# Reshaping a nanobody against an ABM domain-containing protein

An arginine projected from a helix of the target, an ABM domain-containing protein from Actinomycetota, offering a binder three things: a positive charge, hydrogen-bond donors and a long stem to pack against. Around it lay a site built mainly of helices and loops.

Target sequence: MSVMVILRFRGGADFGGRLQPAVDVLAAKPGFEGADVVQNLDEPDLWALVMRWKDVGSYRRALGGYESKVVVVPLLSEAVDEASAYDFPERVGENIPRAGG

Starting nanobody sequence: DVQLVESGGGLVQPGGSLRLSCAASGFTFDVLLIGWFRQAPGKEREFIGAIIGGDDIIYYEVSEKGRFTISRDNSKNTLYLQMNSLRPEDTAVYYCAALVLTERGYLKKYWGQGTLVTVSS

Computed backbone of the complex, before any changes:
Amino acid sequence: MSVMVILRFRGGADFGGRLQPAVDVLAAKPGFEGADVVQNLDEPDLWALVMRWKDVGSYRRALGGYESKVVVVPLLSEAVDEASAYDFPERVGENIPRAGG
Amino acid sequence: DVQLVESGGGLVQPGGSLRLSCAASGFTFDVLLIGWFRQAPGKEREFIGAIIGGDDIIYYEVSEKGRFTISRDNSKNTLYLQMNSLRPEDTAVYYCAALVLTERGYLKKYWGQGTLVTVSS
């Protein structure tokens, strides 16, 4: 069962092409399950990167390392400033066995 | 608390130079990126460049690489933006920002209040 990361970006018509190298780097990382680069139907300057990861840990580890720092992190810094990680409600709210520490 | 305070903005003639400073405090070691953005009147905020991962890796947007230089003072938590050969289109509020990846896996940005740079004859 996957965690979903939804990042939105303001950018022009070619912005989706700027996201593709970052997707390519992330697609090679353990726990990557898929990504879509999509555009808002009413606001063409609004883009979204929708990713699925095995778990939060795999996503966090994928952002480490030299290649991700050079290719991915700068583009993520351009995202709309909002919370981006989502999970299904049954995994977020109930019967989560691990206490954070 | 993380705090970012920009300074060094002002009025400058075309072709001139300015050095902006960002005084950072309250930082831990978990910062993915600290860098500079700008916002011209009526336009979206634009990424300029940053220092990545606390290392000496410096990233620039391609169009700004030749005129702007990002550096850090090792003895202080201070980030700099050296801007040379300034043009009227560089007129904007310049922001320092830090990007953190939270324990819950989302990105959080901390912003300074901004410093105004005006390039005009």

All structures and binding outcomes here came from computational prediction, not measurement. Numbering runs sequentially along each chain, not by an antibody scheme.

That arginine, target Arg60, initially met Leu101 and Thr102 of the binder's CDR3 loop. The binder's CDR2 reached target Tyr66 and Lys69, while nonpolar binder side chains covered the helical stretch from target Val73 to Glu78. Each variant was compared with its parent, the best design so far.

## Val100Thr + Tyr106Asn

Summary for Val100Thr + Tyr106Asn: a predicted improvement. In CDR3, Asn106 kept the tyrosine's packing against target Ala83 and Ala85 and added hydrogen bonds to the backbone of Ser84 and Ala85. A short amide, both donor and acceptor, suits exposed loop backbone. Binder position 100 made no steady contact either way, while binder Arg104 gained a hydrogen bond to target Val92. This variant became the parent.

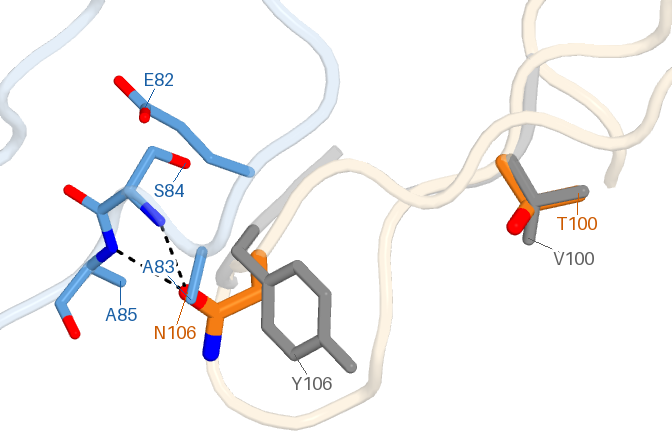
Tyr106Asn and Val100Thr, with old side chains gray, new ones orange, and target Glu82, Ala83, Ser84 and Ala85 blue. These views use one predicted model apiece and draw its polar contacts as dashes; the text counts only contacts that most of the models share.

## Leu101Gln + Asn106Val

In the model, Leu101Gln + Asn106Val left the binder about as sticky as before. Gln101 still touched target Arg60 but lost leucine's backbone hydrogen bond to it and the contact with target Leu63. Val106 gave up the asparagine's hydrogen bonds. A new bond from binder Trp111 to target Asp81 may have partly compensated. The parent was retained.

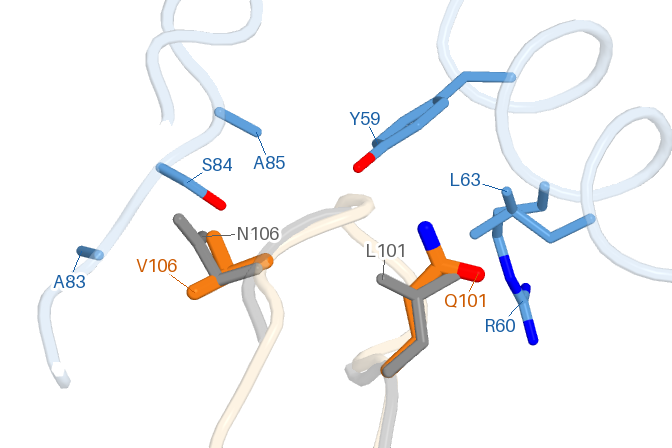
Asn106Val and Leu101Gln with target Arg60, Leu63 and Ala83 to Ala85.

## Ile52Glu + Gly105Trp

Where Ile52Glu + Gly105Trp was made, predicted affinity fell sharply, and the pair was dropped. No reliable binding arrangement emerged. In the parent, Ile52 in CDR2 rested on target Lys69, Val73 and Pro74, and Gly105 in CDR3 grazed target Val56, Tyr59, Ser84 and Ala85. Charge on a largely nonpolar patch, bulk in a tight space, or both could have been responsible.

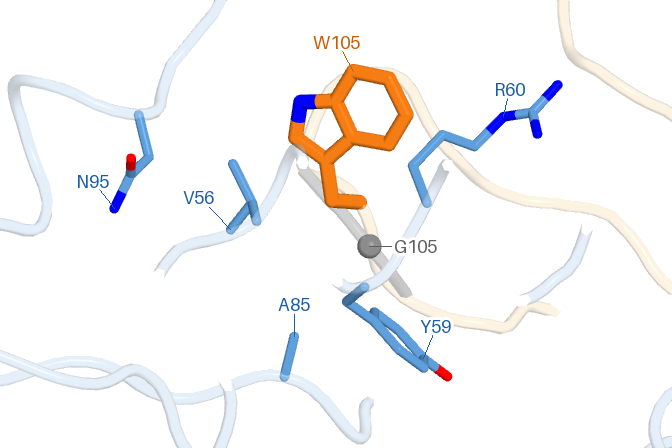
Gly105Trp with target Val56, Tyr59, Arg60, Ala85 and Asn95.

## Tyr59Ile + Leu99Ser

Tyr59Ile + Leu99Ser amounted to a neutral change in predicted binding. In the binder's framework, isoleucine took over tyrosine's contact with target Pro74, suggesting that a ring was not essential. The smaller Ser99 in CDR3 kept target Ser77 but no longer reached Leu76. The parent stayed.

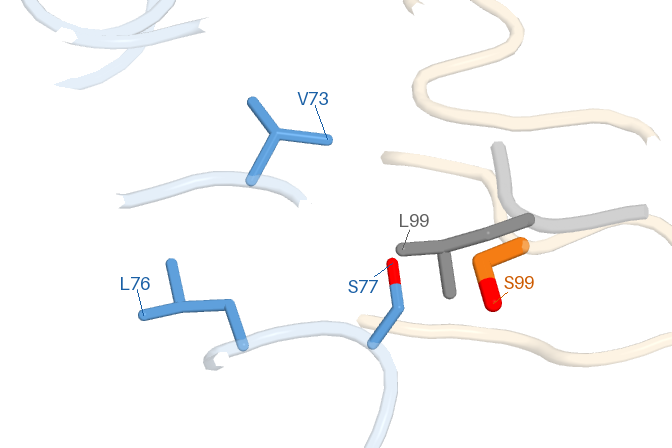
Leu99Ser with target Val73, Leu76 and Ser77.

## Glu103Trp + Asn106Val

As modelled, Glu103Trp + Asn106Val rendered the binder less sticky. Glu103 in CDR3 had leaned on target Pro97, whereas tryptophan only brushed target Val56, Arg60 and Arg98. Val106, with no polar side-chain atoms, again lost the bonds to the target loop. The two effects could not be separated, and neither substitution was kept.

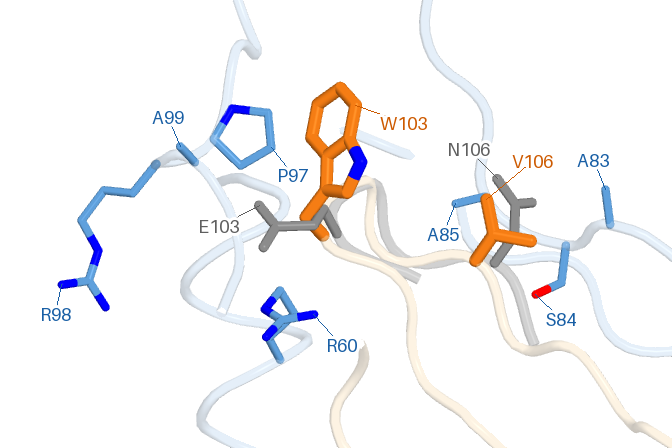
Asn106Val and Glu103Trp with target Arg60, Ala83 to Ala85, Pro97 and Arg98.

## Tyr59Leu + Gly105Phe

With Tyr59Leu + Gly105Phe, computed affinity dropped steeply. Binder Leu59 had no steady hold on target Pro74. Phe105 pressed against target Val56 and Arg60, while binder Leu101 and Thr102 lost their backbone hydrogen bonds to that arginine. Both rejected pairs with a ring at position 105 thus hinted at crowding, although neither isolated it.

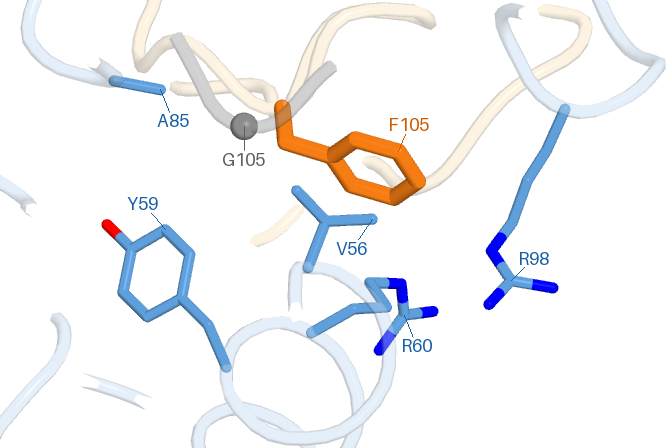
Gly105Phe with target Val56, Tyr59, Arg60, Ala85 and Arg98.

## Glu103Ile + Asn106Ala

The predicted result for Glu103Ile + Asn106Ala was a setback. Binder Ile103 lost the contact with target Pro97, and Ala106, lacking an amide, merely skimmed target Ser84 and Ala85. With two CDR3 attachments loosened, the variant was set aside.

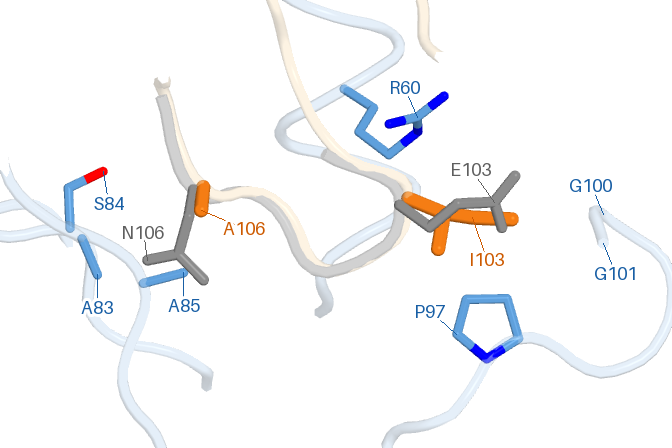
Asn106Ala and Glu103Ile with target Arg60, Ala83 to Ala85 and Pro97.

## Asp55Glu

Asp55Glu made the modelled binder neither more nor less sticky. Either acid at this CDR2 position formed a salt bridge with target Lys69, and the longer glutamate also packed against it. The charge pairing apparently tolerated both lengths. Aspartate was retained.

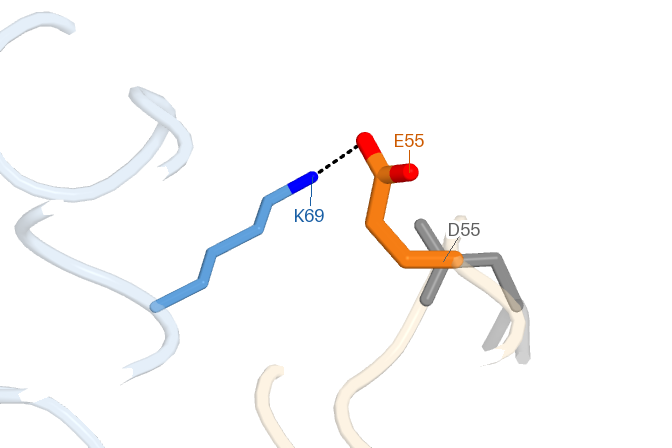
Asp55Glu with target Lys69.

## Glu103Ile

Where Glu103Ile was made alone, predicted affinity was preserved, and the parent stayed. The binder traded packing on target Pro97 for glancing contact with Val56 and Arg60 at no evident cost. That pointed to Asn106Ala as the likelier liability in the earlier pair.

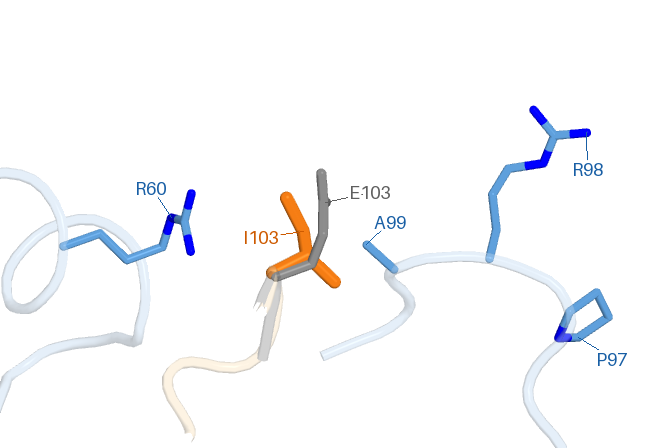
Glu103Ile with target Arg60, Pro97, Arg98 and Ala99.

## Ile52Trp + Leu101Asp

Summary for Ile52Trp + Leu101Asp: a computed setback. Binder Trp52 kept target Lys69 but lost Val73 and Pro74. Asp101 formed a salt bridge with target Arg60, replacing leucine's backbone hydrogen bond and its packing on Arg60 and Leu63. The new charge pair seemingly could not repay the combined losses, and the variant was discarded.

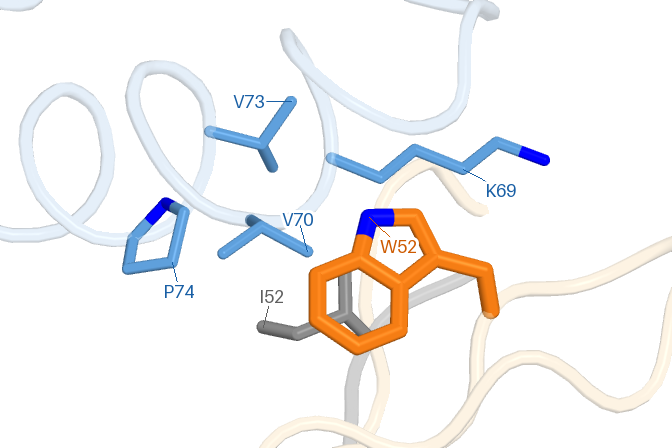
Ile52Trp with target Lys69, Val70, Val73 and Pro74.

## Leu33Phe + Glu103Ser

Leu33Phe + Glu103Ser was predicted to make the binder less sticky and was not kept. Phe33 in CDR1 touched target Val73 and Ser77 just as leucine had, while Ser103 lost target Pro97. The contacts did not explain the decline, since losing Pro97 had been harmless before. The ring may have fitted the helix less well.

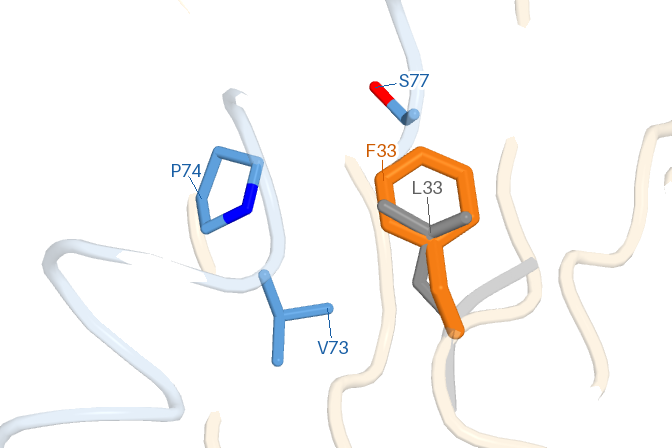
Leu33Phe with target Val73, Pro74 and Ser77.

## Asn106Leu

With Asn106Leu, expected affinity slipped. Leucine resembles asparagine in size but lacks its amide, and it made no steady target contact. Binder Arg104 also lost target Val92, and binder Leu107 lost target Leu7. The bond from binder Trp111 to target Asp81 reappeared without rescuing the variant. Polarity seemed to matter here, and asparagine stayed.

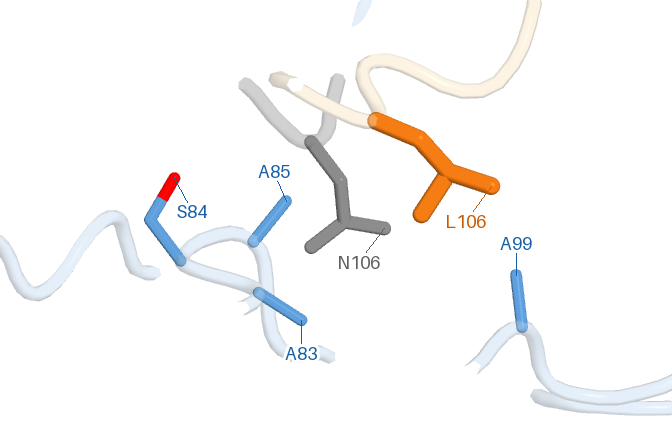
Asn106Leu with target Ala83, Ser84, Ala85 and Ala99.

## Gly53Tyr + Leu107Trp

Gly53Tyr + Leu107Trp was a predicted step backward. Trp107 in CDR3 kept target Leu7 and Leu76, added Leu63 and Val73, and hydrogen-bonded to target Tyr59. In CDR2, Tyr53 found no steady partner where glycine had grazed target Lys69. Binder Ile52, Ile57 and Leu99 each lost a contact, so the added bulk may have displaced neighbors. Neither substitution was kept.

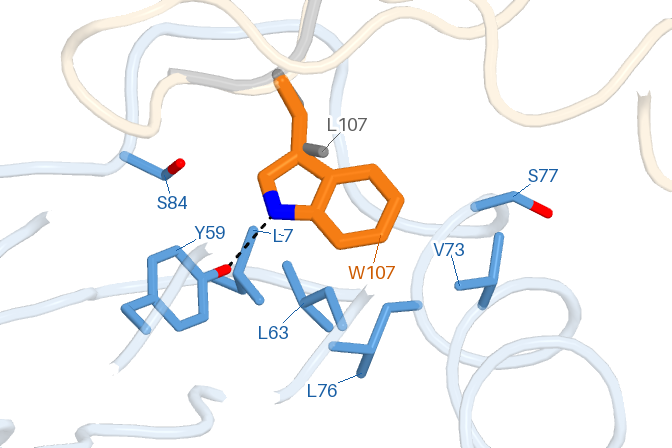
Leu107Trp with target Leu7, Tyr59, Leu63, Val73 and Leu76.

## Asp30Glu

In the model, Asp30Glu rendered the binder stickier. Asp30 in CDR1 had made no steady target contact, but glutamate formed a salt bridge with target Arg60. One extra methylene probably brought the charge within reach while leaving the existing packing intact. This variant became the parent.

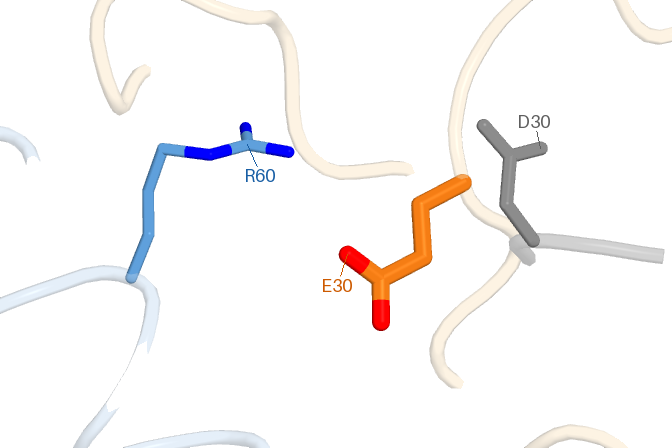
Asp30Glu with target Arg60.

## Ile57Gln + Arg104Met

Where Ile57Gln + Arg104Met was made, predicted affinity plunged. Ile57 in CDR2 had covered target Tyr66, Lys69 and Val70, and polar glutamine held none of them. Met104 touched target Asn95 but lost arginine's hydrogen bond to the Val92 backbone. Several contacts passed to adjacent binder residues, including the Lys69 salt bridge from Asp55 to Asp56, suggesting that CDR2 had shifted. The parent stayed.

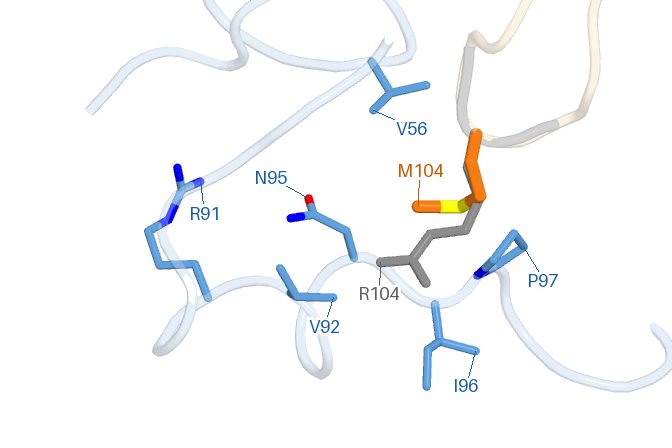
Arg104Met with target Val56, Arg91, Val92 and Asn95.

## Leu33Trp + Asp55Glu

The computed verdict on Leu33Trp + Asp55Glu was a large setback. Binder Trp33 touched target Val73 as well as Ser77, and Glu55 kept the Lys69 salt bridge, but framework Phe47 lost target Pro74 and Glu78. Because Asp55Glu had been neutral in the previous parent, tryptophan's bulk was the likelier cause. The pair was rejected.

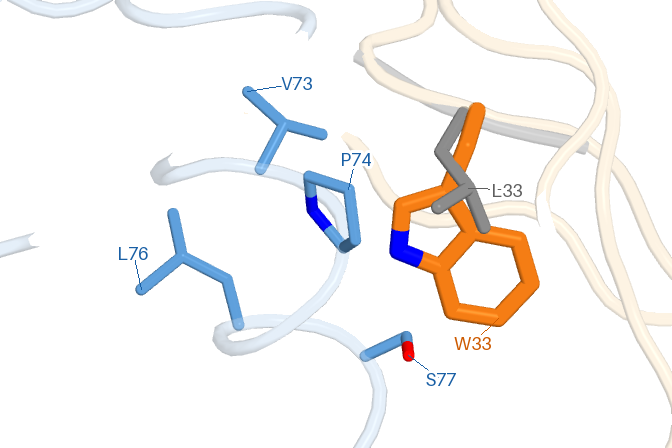
Leu33Trp with target Val73, Pro74, Leu76 and Ser77.

## Tyr59Trp + Arg104Lys

Tyr59Trp + Arg104Lys left the modelled binder less sticky and was dropped. Binder Trp59 still rested on target Pro74 but may have crowded binder Phe47, which lost Pro74 and Glu78. Lys104 kept arginine's charge without its hydrogen bond to the target Val92 backbone. Either loss could have mattered.

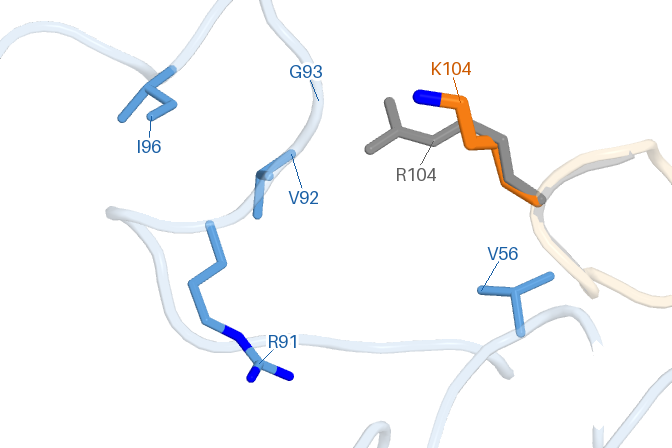
Arg104Lys with target Val56, Arg91, Val92 and Gly93.

## Ile52Val + Leu101Ile

With Ile52Val + Leu101Ile, predicted affinity climbed. The smaller Val52 retained target Lys69 and Val73. Ile101 kept both the packing and the backbone hydrogen bond with target Arg60, and exchanged target Leu63 for target Tyr59. These similar contacts did not clearly explain the gain, though a closer nonpolar fit was plausible. Both substitutions were carried forward.

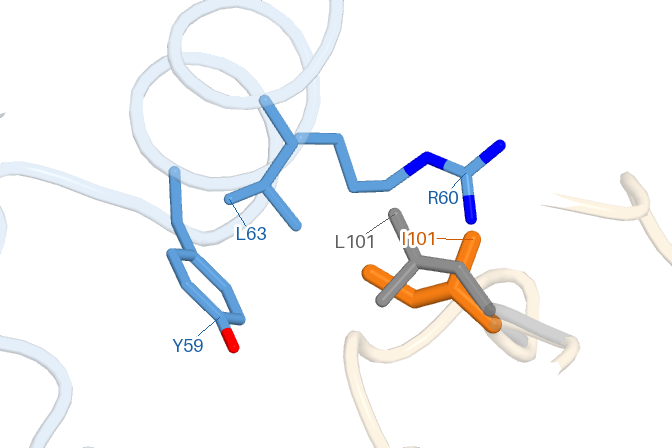
Leu101Ile with target Tyr59, Arg60 and Leu63.

## Asn106Tyr

Summary for Asn106Tyr: a predicted setback. The restored tyrosine lay against target Glu82 and Ala83 but made no hydrogen bonds to the Ser84 and Ala85 backbone. This reversal isolated binder position 106 and supported the inference that asparagine had contributed to the first gain. The parent was retained.

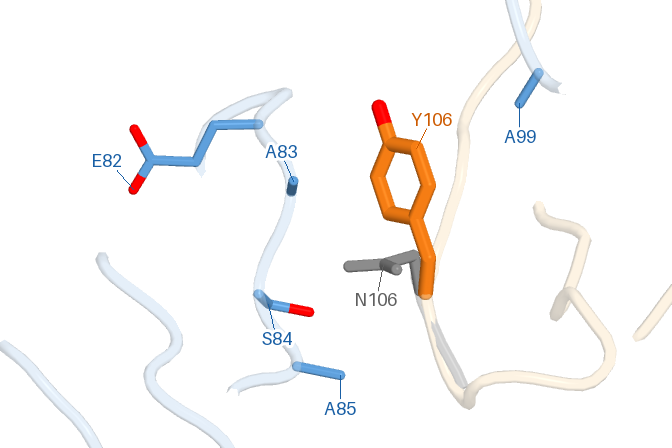
Asn106Tyr with target Glu82, Ala83, Ser84 and Ala85.

## The resulting design

The best design carried Asp30Glu + Ile52Val + Val100Thr + Leu101Ile + Tyr106Asn. Its predicted binding was far better than the starting nanobody's, and its interface was modelled with confidence.

Final sequence: DVQLVESGGGLVQPGGSLRLSCAASGFTFEVLLIGWFRQAPGKEREFIGAIVGGDDIIYYEVSEKGRFTISRDNSKNTLYLQMNSLRPEDTAVYYCAALTITERGNLKKYWGQGTLVTVSS

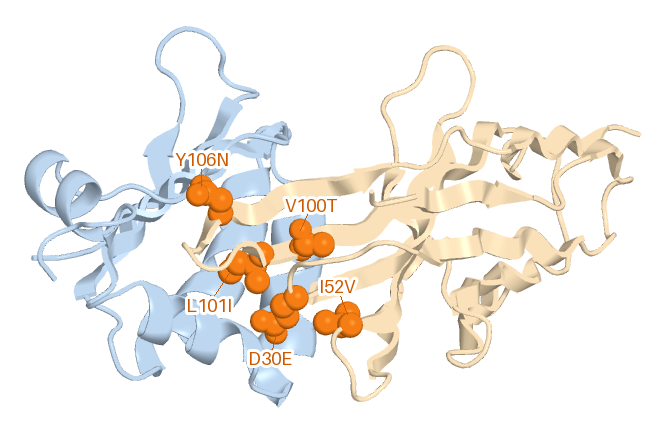
The whole final complex, with the target pale blue, the binder pale orange and side chains that differ from the start as orange spheres.

## What this target wants from a binder

The predictions favored surrounding target Arg60 with a glutamate at binder position 30, aliphatic packing from 101, and backbone hydrogen bonds from 101 and 102. At the target's Ser84 and Ala85 backbone, they favored asparagine at binder position 106, although one pair lacking it broke even.

Along the target surface from Tyr66 to Glu78, they favored moderate aliphatic side chains at binder positions 33, 52, 57 and 107, with Phe47 against target Pro74 and either acid at 55 facing target Lys69. Binder positions 59, 99 and 103 tolerated some substitution.

Variants with aromatic rings at binder positions 33, 52, 105 or 107, or without Arg104, were all predicted to bind worse, though each carried a second substitution. Overall, the predictions favored small adjustments of reach, branching and hydrogen bonding, and disfavored bulk that added contacts at the expense of existing ones.